# Side-chain swaps in an antibody Fv against single-stranded DNA-binding protein

The target was the single-stranded DNA-binding protein of Pseudomonadota, which coats exposed DNA during replication and repair. The site lay mainly on its β-strands and a connecting loop.

Target sequence: MSLNEAKLIGHVGRDPETRYLPSGDAVVNFSVATTDKWRDKTTNEQREATEWHRVTAFGKLAEIIDKHVRKGTQVYVSGKIVTRKWTDQSGVEKYSTEIKADTLQMLGGKPAGAEDGESYSRTKPADQPAPSSLAAMDDDIPF

Starting Fv: VH: QVQLQESGPGLVKPSETLSLTCTVSGFSPGIYVDHWVRQAPGKGLEWLGVIYRDGTTYYNTPFTSRLTISVDTSKNQFSLKLSSVTAADTAVYYCARYPSQPAPHWGQGTLVTVSS VL: EIVLTQSPDFQSVTPKEKVTITCRASQSVFEMLHWYQQKPDQSPKLLIKHATELVSGIPSRFSGSGSGTDFTLTINSLEAEDAATYYCQQFFDTISTFGQGTKLEIK

Co-folded model of the target and the binder:
């Protein structure tokens, strides 16, 4: 008997990208950021580290995610850790560790961007795409 | 009921272009992807490529330089052109339409012989 | 390219026996794998979709199992009409592929 399970609570980095497989099935890919915070014992300063997780969902769940999940949405994800082998255009074999989602729940009690008038279909004011910071960080999302 | 039928010449000369059309009858609701598959006599199934309704195509690697798949949504048809054929391209050619539900629909297949 | 390797290539079988055919993918395709039956001079017929889902109208003696890289098609209590060639197909990659086929014959 073995157990393979991953659970995440974090924020979606970009609007999920939905595609259709050759079979016509929906598949969606997105990234989830989790942030750890601690105090540095040497400097007594607050520190944080962000880890990005690659998430894939299929079928009905993919359709739900496509419809409701956006950049900045806080989510709970439960699924299985999988490693995919693939070959890049140079012929080099690569490995990607992903989470195949079994379930997803949107968190926060309200849809992302449903605050104030400015947040109806957008992120919170602090997470709203401020012209510089959020747009610049899109280039820093690793996948 | 969705039905697919391949049509085109059954004999093609070497170095010429093999051209086939798949005509789809019946309504295909929702998302679908159209495929071409072939089978040389006595051999296994060989996937050639796909076309999406928006015209996006993906081809099996050995065929990327010779294969063109196109779609005409107004006629509910999709087509295959394979250039510079040789005797190795002799096969039964199948068209298929893959919906996510319920199951893919296949044509009956058409034999194309490449011979002088 | 994702290579699918079926085993065995050929099997001669007795009616009423259990038959197992395997398909191994060179990389994970999750559950995005179909199983087909093909009789001579016929188009392939879908038996199992998404690795484990029996297609409506297919006899219950057929079943599929597996995910990721290792998949199995099982025929519980083989019938004479099941003599055919069986193929797996993956559709997780944008370039789909078939296994090389498994031919079953009745003794």
């Amino acid at each position: 008997m073995s157990l393979n399970e991953a659970k995440l609570i974090g924020h979606v980095g970009r609007d999920p990208e939905t595609r259709y497989l050759p079979s016509g099935d929906a598949v969606v890919n997105f990234s989830v950021a989790t942030t750890d915070k601690w105090r540095d014992k040497t400097t007594n300063e607050q520190r944080e580290a962000t880890e990005w997780h690659r998430v894939t969902a299929f079928g009905k769940l993919a359709e739900i995610i496509d419809k409701h999940v956006r950049k900045g949405t806080q989510v709970y994800v439960s699924g299985k850790i999988v490693t995919r082998k693939w070959t890049d255009q140079s012929g080099v074999e690569k490995y990607s560790t992903e989470i195949k989602a079994d379930t997803l729940q949107m968190l926060g009690g309200k849809p992302a961007g449903a605050e104030d008038g400015e947040s109806y279909s957008r992120t919170k004011p602090a997470d709203q795409p401020a012209p510089s910071s959020l747009a610049a960080m899109d280039d820093d999302i690793p996948f | 009921q969705v039905q697919l039928q391949e049509s085109g010449p059954g004999l093609v000369k070497p170095s010429e272009t093999l051209s086939l059309t798949c005509t789809v009858s019946g309504f295909s609701p929702g998302i679908y992807v159209d495929h071409w598959v072939r089978q040389a006599p006595g051999k296994g199934l060989e996937w050639l490529g796909v076309i999406y309704r928006d015209g996006t195509t993906y081809y099996n690697t050995p065929f990327t330089s010779r294969l063109t798949i196109s779609v005409d949504t107004s006629k509910n048809q999709f087509s295959l052109k394979l250039s510079s054929v040789t005797a190795a391209d002799t096969a039964v050619y199948y068209c298929a339409r893959y919906p996510s539900q319920p199951a893919p629909h296949w044509g009956q297949g058409t034999l194309v012989t490449v011979s002088s | 390219e994702i290579v699918l390797t079926q085993s065995p290539d050929f099997q001669s079988v007795t009616p009423k026996e259990k038959v197992t055919i395997t398909c191994r993918a060179s990389q994970s395709v999750f559950e995005m794998l179909h199983w087909y039956q093909q009789k001579p001079d016929q188009s392939p017929k879908l038996l199992i979709k998404h690795a484990t889902e029996l297609v409506s109208g297919i006899p219950s003696r057929f079943s599929g199992s597996g995910s990721g890289t290792d998949f199995t098609l099982t025929i519980n209590s083989l019938e004479a009409e099941d003599a055919a060639t069986y193929y797996c197909q993956q559709f997780f990659d944008t370039i789909s592929t078939f296994g090389q086929g498994t031919k079953l014959e009745i003794k």

Structures and effects on binding were all model predictions, with nothing measured in an assay. Numbering is sequential along each chain, and antibody residues are marked heavy or light. Each variant was compared with its parent sequence, the best design up to that point.

## 1. Heavy Y52G

Heavy Y52, in CDR-H2, lay against target Y20 and hydrogen-bonded to its backbone. The swap to glycine was predicted to destabilize the complex severely. No reliable binding geometry emerged, suggesting that the tyrosine had helped anchor the heavy chain.

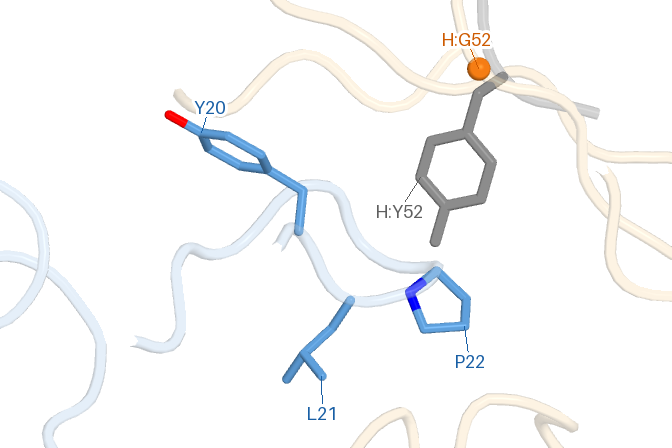
Heavy Y52G beside target Y20, L21 and P22, with the old side chain in gray, the new residue in orange and target residues in blue. Only one of the repeated predictions is pictured each time, with dashes for its possible hydrogen bonds; some don't hold up in repeat predictions, and the text doesn't count them.

## 2. Light M32K

Light M32, in CDR-L1, touched target L21 and F58. Predicted affinity was lower with lysine. The new side chain reached the same residues, but its charge was probably costly beside such a hydrophobic patch. Light F91 also lost contact with target P22.

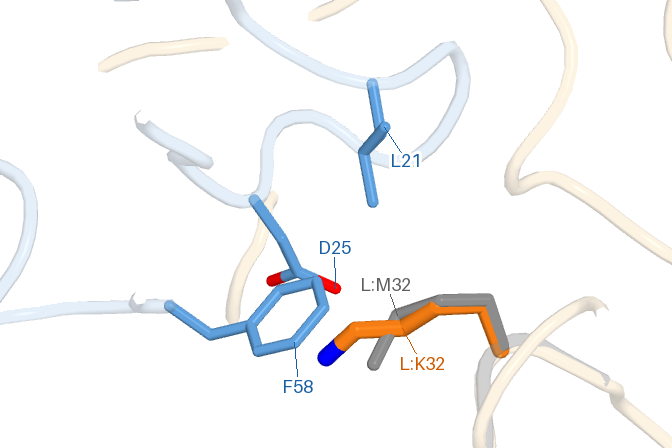
Light M32K near target L21, D25 and F58, with the old binder overlaid on the new pose.

## 3. Light F30Y

Light F30, also in CDR-L1, rested against target F58, V82, R84 and K100. Tyrosine was expected to enhance affinity, and this variant became the parent sequence. The ring stayed on target F58 and R84 and gained a hydrogen bond to target E98, while light S28 formed a backbone hydrogen bond with target K85. The added hydroxyl likely supplied a partner for the carboxylate while preserving aromatic packing.

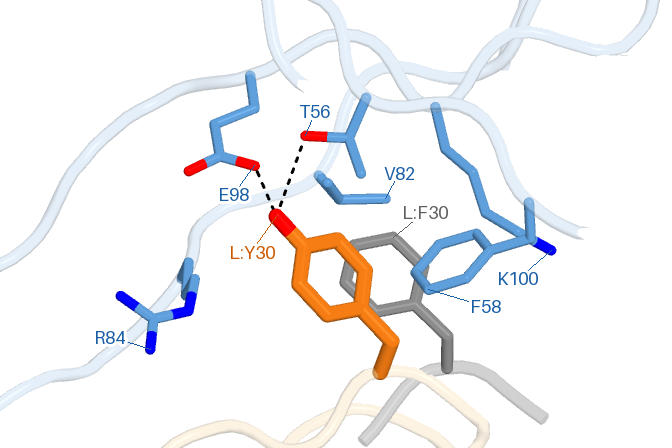
Light F30Y among target F58, V82, R84, E98 and K100.

## 4. Heavy H35M

Heavy H35, in CDR-H1, contacted P22 in the target loop and hydrogen-bonded to its backbone. With methionine, predicted affinity was much lower. The replacement only grazed the proline, and its inability to donate a hydrogen bond to the backbone carbonyl was a plausible cause.

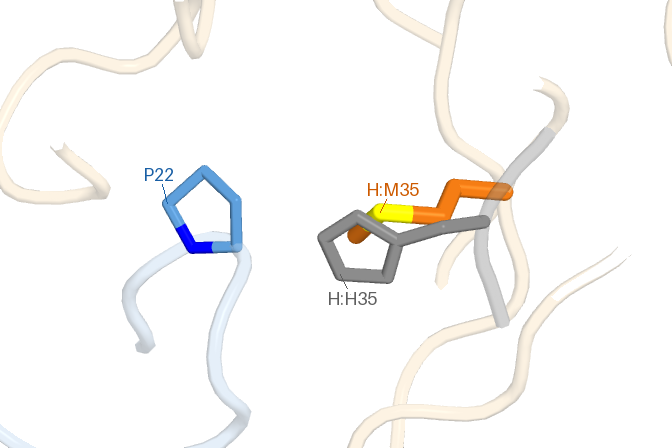
Heavy H35M next to target P22.

## 5. Light F92H and light D93F

In CDR-L3, light F92 lay against target F58 and R84, while light D93 made marginal contact with target P22. The paired swaps were expected to reduce affinity sharply. Histidine kept target R84 but lost target F58, and the new phenylalanine merely brushed target P22 and R84. Lost aromatic packing may have mattered, although neither swap was examined alone.

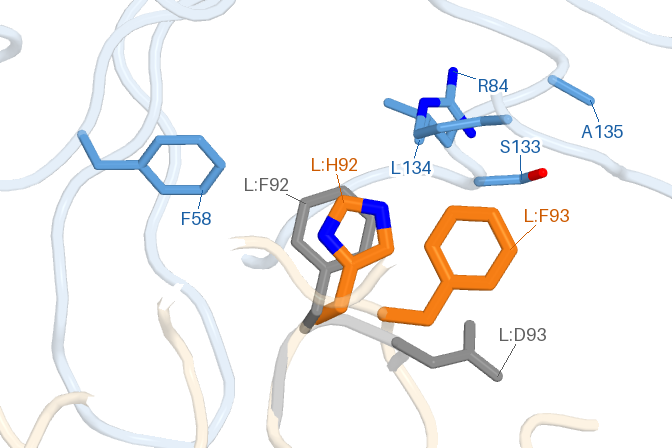
Light F92H and D93F near target F58, R84 and L134, with the old binder overlaid on the new pose.

## 6. Heavy S100H

Heavy S100, in CDR-H3, touched target D25 in the parent sequence. Histidine left predicted affinity essentially unchanged and was not carried forward. It hydrogen-bonded to target D25, a gain perhaps offset by the cost of removing water from both groups.

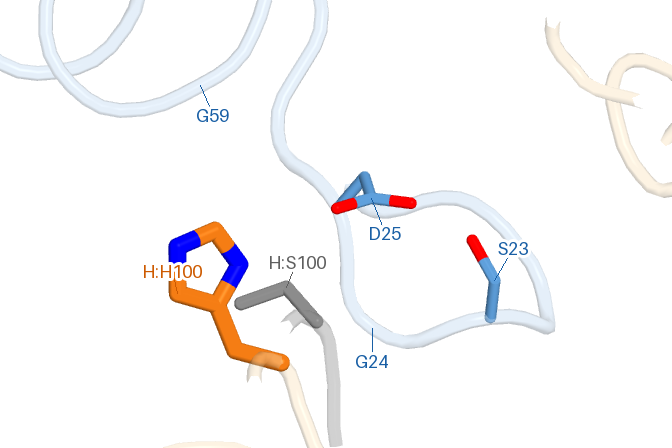
Heavy S100H beside target S23, G24 and D25.

## 7. Light Y30H

Light Y30 contacted target F58 and R84 and hydrogen-bonded to target E98. Histidine here was predicted to destabilize the complex strongly. It touched target F58, V82 and K100 but no longer engaged target R84 or E98. The smaller, more polar ring probably offered neither the reach of tyrosine nor the hydrophobic face shared by tyrosine and phenylalanine.

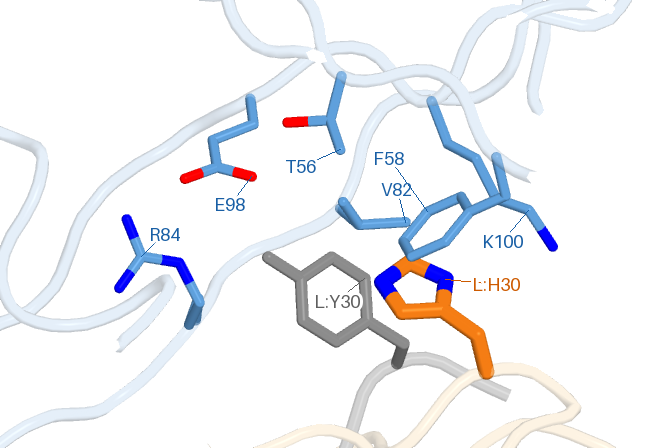
Light Y30H among target F58, V82, R84, E98 and K100.

## 8. Heavy Y52V

This swap put valine in place of the tyrosine that contacted target Y20 and bonded to its backbone. Predicted affinity was far lower. As with glycine, the Fv could not be placed with confidence. A small hydrophobic group apparently could not substitute for a long aromatic side chain bearing a hydroxyl.

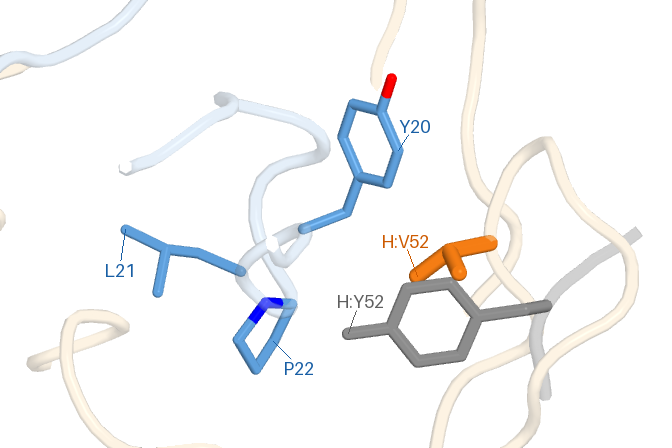
Heavy Y52V beside target Y20, L21 and P22.

## 9. Light M32I

Isoleucine replaced light M32, which sat against target L21 and F58. The swap was expected to reduce affinity. Both contacts persisted, but light Q27 lost its packing against target T87, as did light S28 against target K85. Taken with the lysine variant, this suggested a preference for a side chain that was both uncharged and flexible.

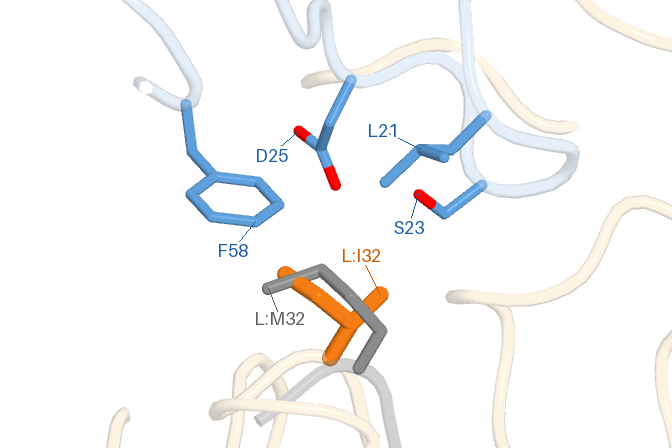
Light M32I near target L21, D25 and F58.

## 10. Heavy P102K

Heavy P102, in CDR-H3, had no persistent contact with the target. Lysine was predicted to stabilize the complex and entered the parent sequence. It made no lasting contact either, but the pose shifted: heavy S100 hydrogen-bonded to target D25 and the backbone of target G24, and heavy I31 reached that glycine too. The effect seemed indirect, possibly because removing proline let the loop settle differently.

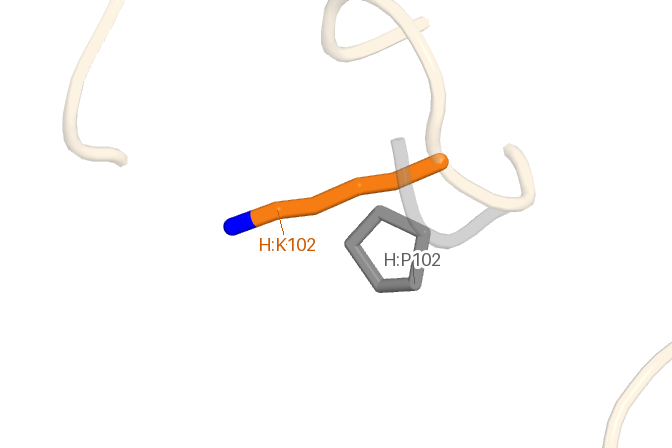
Heavy P102K, with no target residue near enough to be drawn.

## 11. Heavy P29S and light T94D

Heavy P29, in CDR-H1, lacked a regular target partner, and light T94, in CDR-L3, only skimmed target R19 and P22. Together the swaps gave lower predicted affinity. The serine remained unengaged, while the aspartate formed a salt bridge with target R19 and touched target S132. Contacts lost between light Q27 and target T87, and between light F92 and target R84, may have outweighed these gains, but neither swap could be singled out.

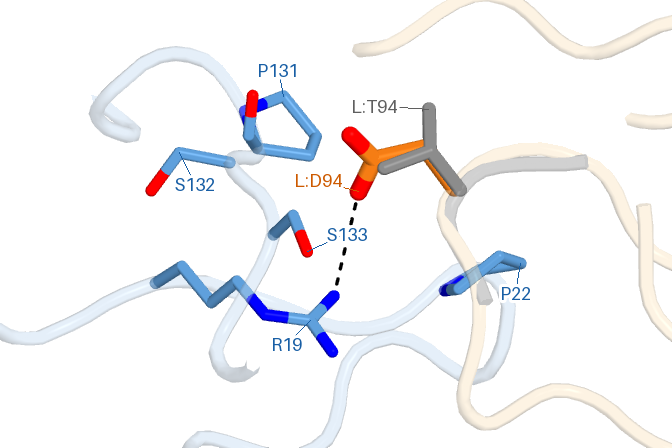
Light T94D near target R19, P22 and S132, with the old binder overlaid on the new pose.

## 12. Light S28G and light F91L

Light S28, in CDR-L1, touched target R84 and K85 and paired with the latter's backbone; light F91, in CDR-L3, covered target P22 and S23. Predicted affinity was higher for this variant, and both swaps were carried forward. Glycine kept the backbone pairing and added a hydrogen bond from its own backbone to target R84. Leucine retained the loop contacts, and light F92 reached target L21, although heavy Y52 lost a bond to that residue's backbone. Smaller residues may have let the light chain fit more closely, but their separate contributions were unresolved.

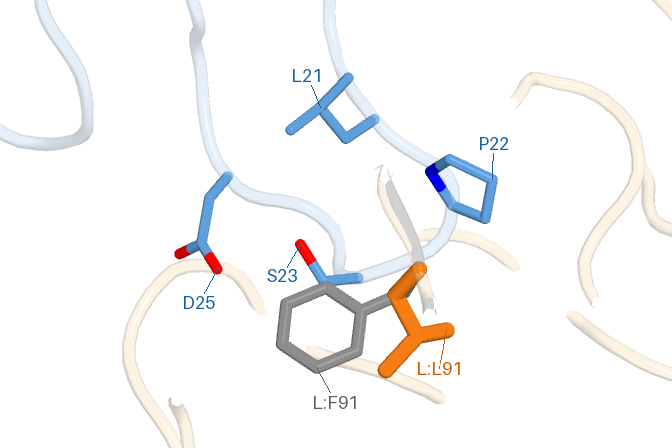
Light F91L beside target L21, P22 and S23.

## 13. Heavy Q101Y and light L91F

Heavy Q101, in CDR-H3, touched target K60 and bonded through its backbone to target D25; light L91 contacted target P22 and S23. The combination was expected to leave affinity about the same, so the parent sequence was retained. Tyrosine added contacts with target D25, G59 and E63, including a hydrogen bond to the glutamate. The restored phenylalanine kept the loop contacts, while light F92 lost target L21. The swaps may have cancelled, or each may have mattered little.

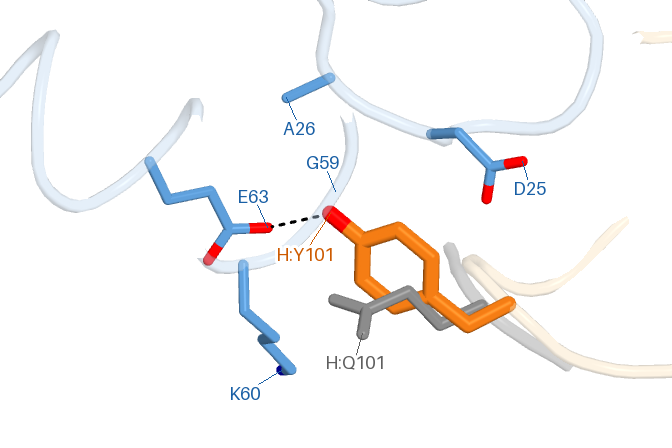
Heavy Q101Y among target D25, G59, K60 and E63.

## 14. Heavy H35Y and heavy S100E

Heavy H35 and S100 hydrogen-bonded to the backbones of target P22 and G24, respectively. Swapping both was predicted to destabilize the complex. Tyrosine preserved the interactions with the proline, whereas glutamate lost the serine's hydrogen bond and sat near target D25 and E63. Charge repulsion was a likely contributor, though a cost from the bulkier tyrosine could not be excluded.

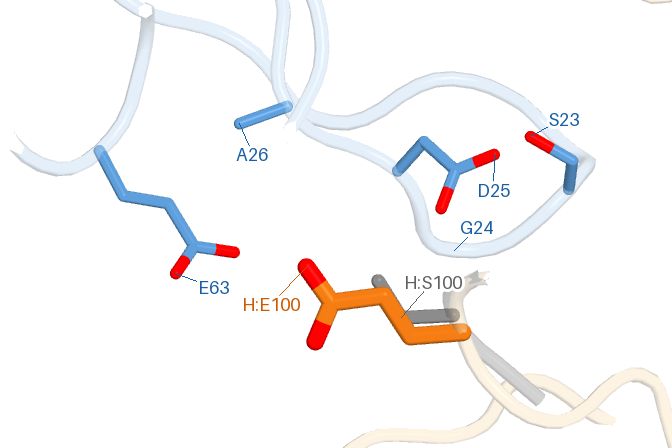
Heavy S100E near target G24, D25 and E63.

## 15. Heavy I31Q

Heavy I31, in CDR-H1, leaned on target Y20. Glutamine made no appreciable difference to predicted affinity and was not adopted. It maintained the contact, which suggested that this position tolerated polar as well as hydrophobic side chains.

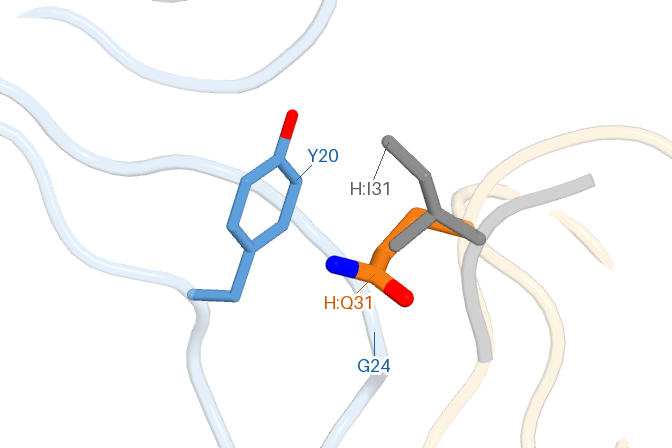
Heavy I31Q beside target Y20 and G24.

## Final design and target preferences

Variant 12 was the best overall, carrying heavy P102K and light S28G, F30Y and F91L. Its predicted affinity was much higher than that of the starting Fv, and its interface was modelled with confidence.

Final Fv: VH: QVQLQESGPGLVKPSETLSLTCTVSGFSPGIYVDHWVRQAPGKGLEWLGVIYRDGTTYYNTPFTSRLTISVDTSKNQFSLKLSSVTAADTAVYYCARYPSQKAPHWGQGTLVTVSS VL: EIVLTQSPDFQSVTPKEKVTITCRASQGVYEMLHWYQQKPDQSPKLLIKHATELVSGIPSRFSGSGSGTDFTLTINSLEAEDAATYYCQQLFDTISTFGQGTKLEIK

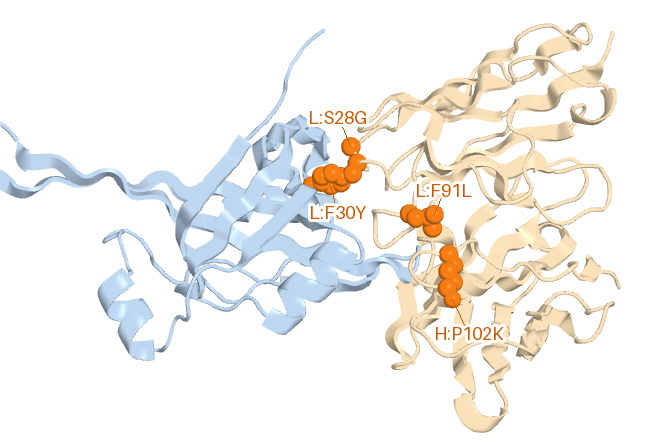
The whole final complex, with the target in pale blue, the binder in pale orange and side chains differing from the start as orange spheres.

Around the target stretch from Y20 to D25, the predictions favored rings that could both pack and hydrogen-bond to backbone: tyrosine at heavy 52 and histidine at heavy 35. Around target F58, they favored tyrosine at light 30, reaching target E98, and flexible, nonpolar methionine at light 32. Less directly, they supported phenylalanine at light 92, which also met target L134 and M137 in the final complex. Light E31 and H50 supplied polar partners for target K100 and D25 but were never varied. Lysine was preferred over proline at heavy 102, and light G28 and L91 were favored as a pair.

The predictions argued against small residues at heavy 52, loss of the hydrogen-bond donor at heavy 35, histidine at light 30, and charge or β-branching at light 32. More tentatively, they disfavored an acidic side chain near target D25 and E63.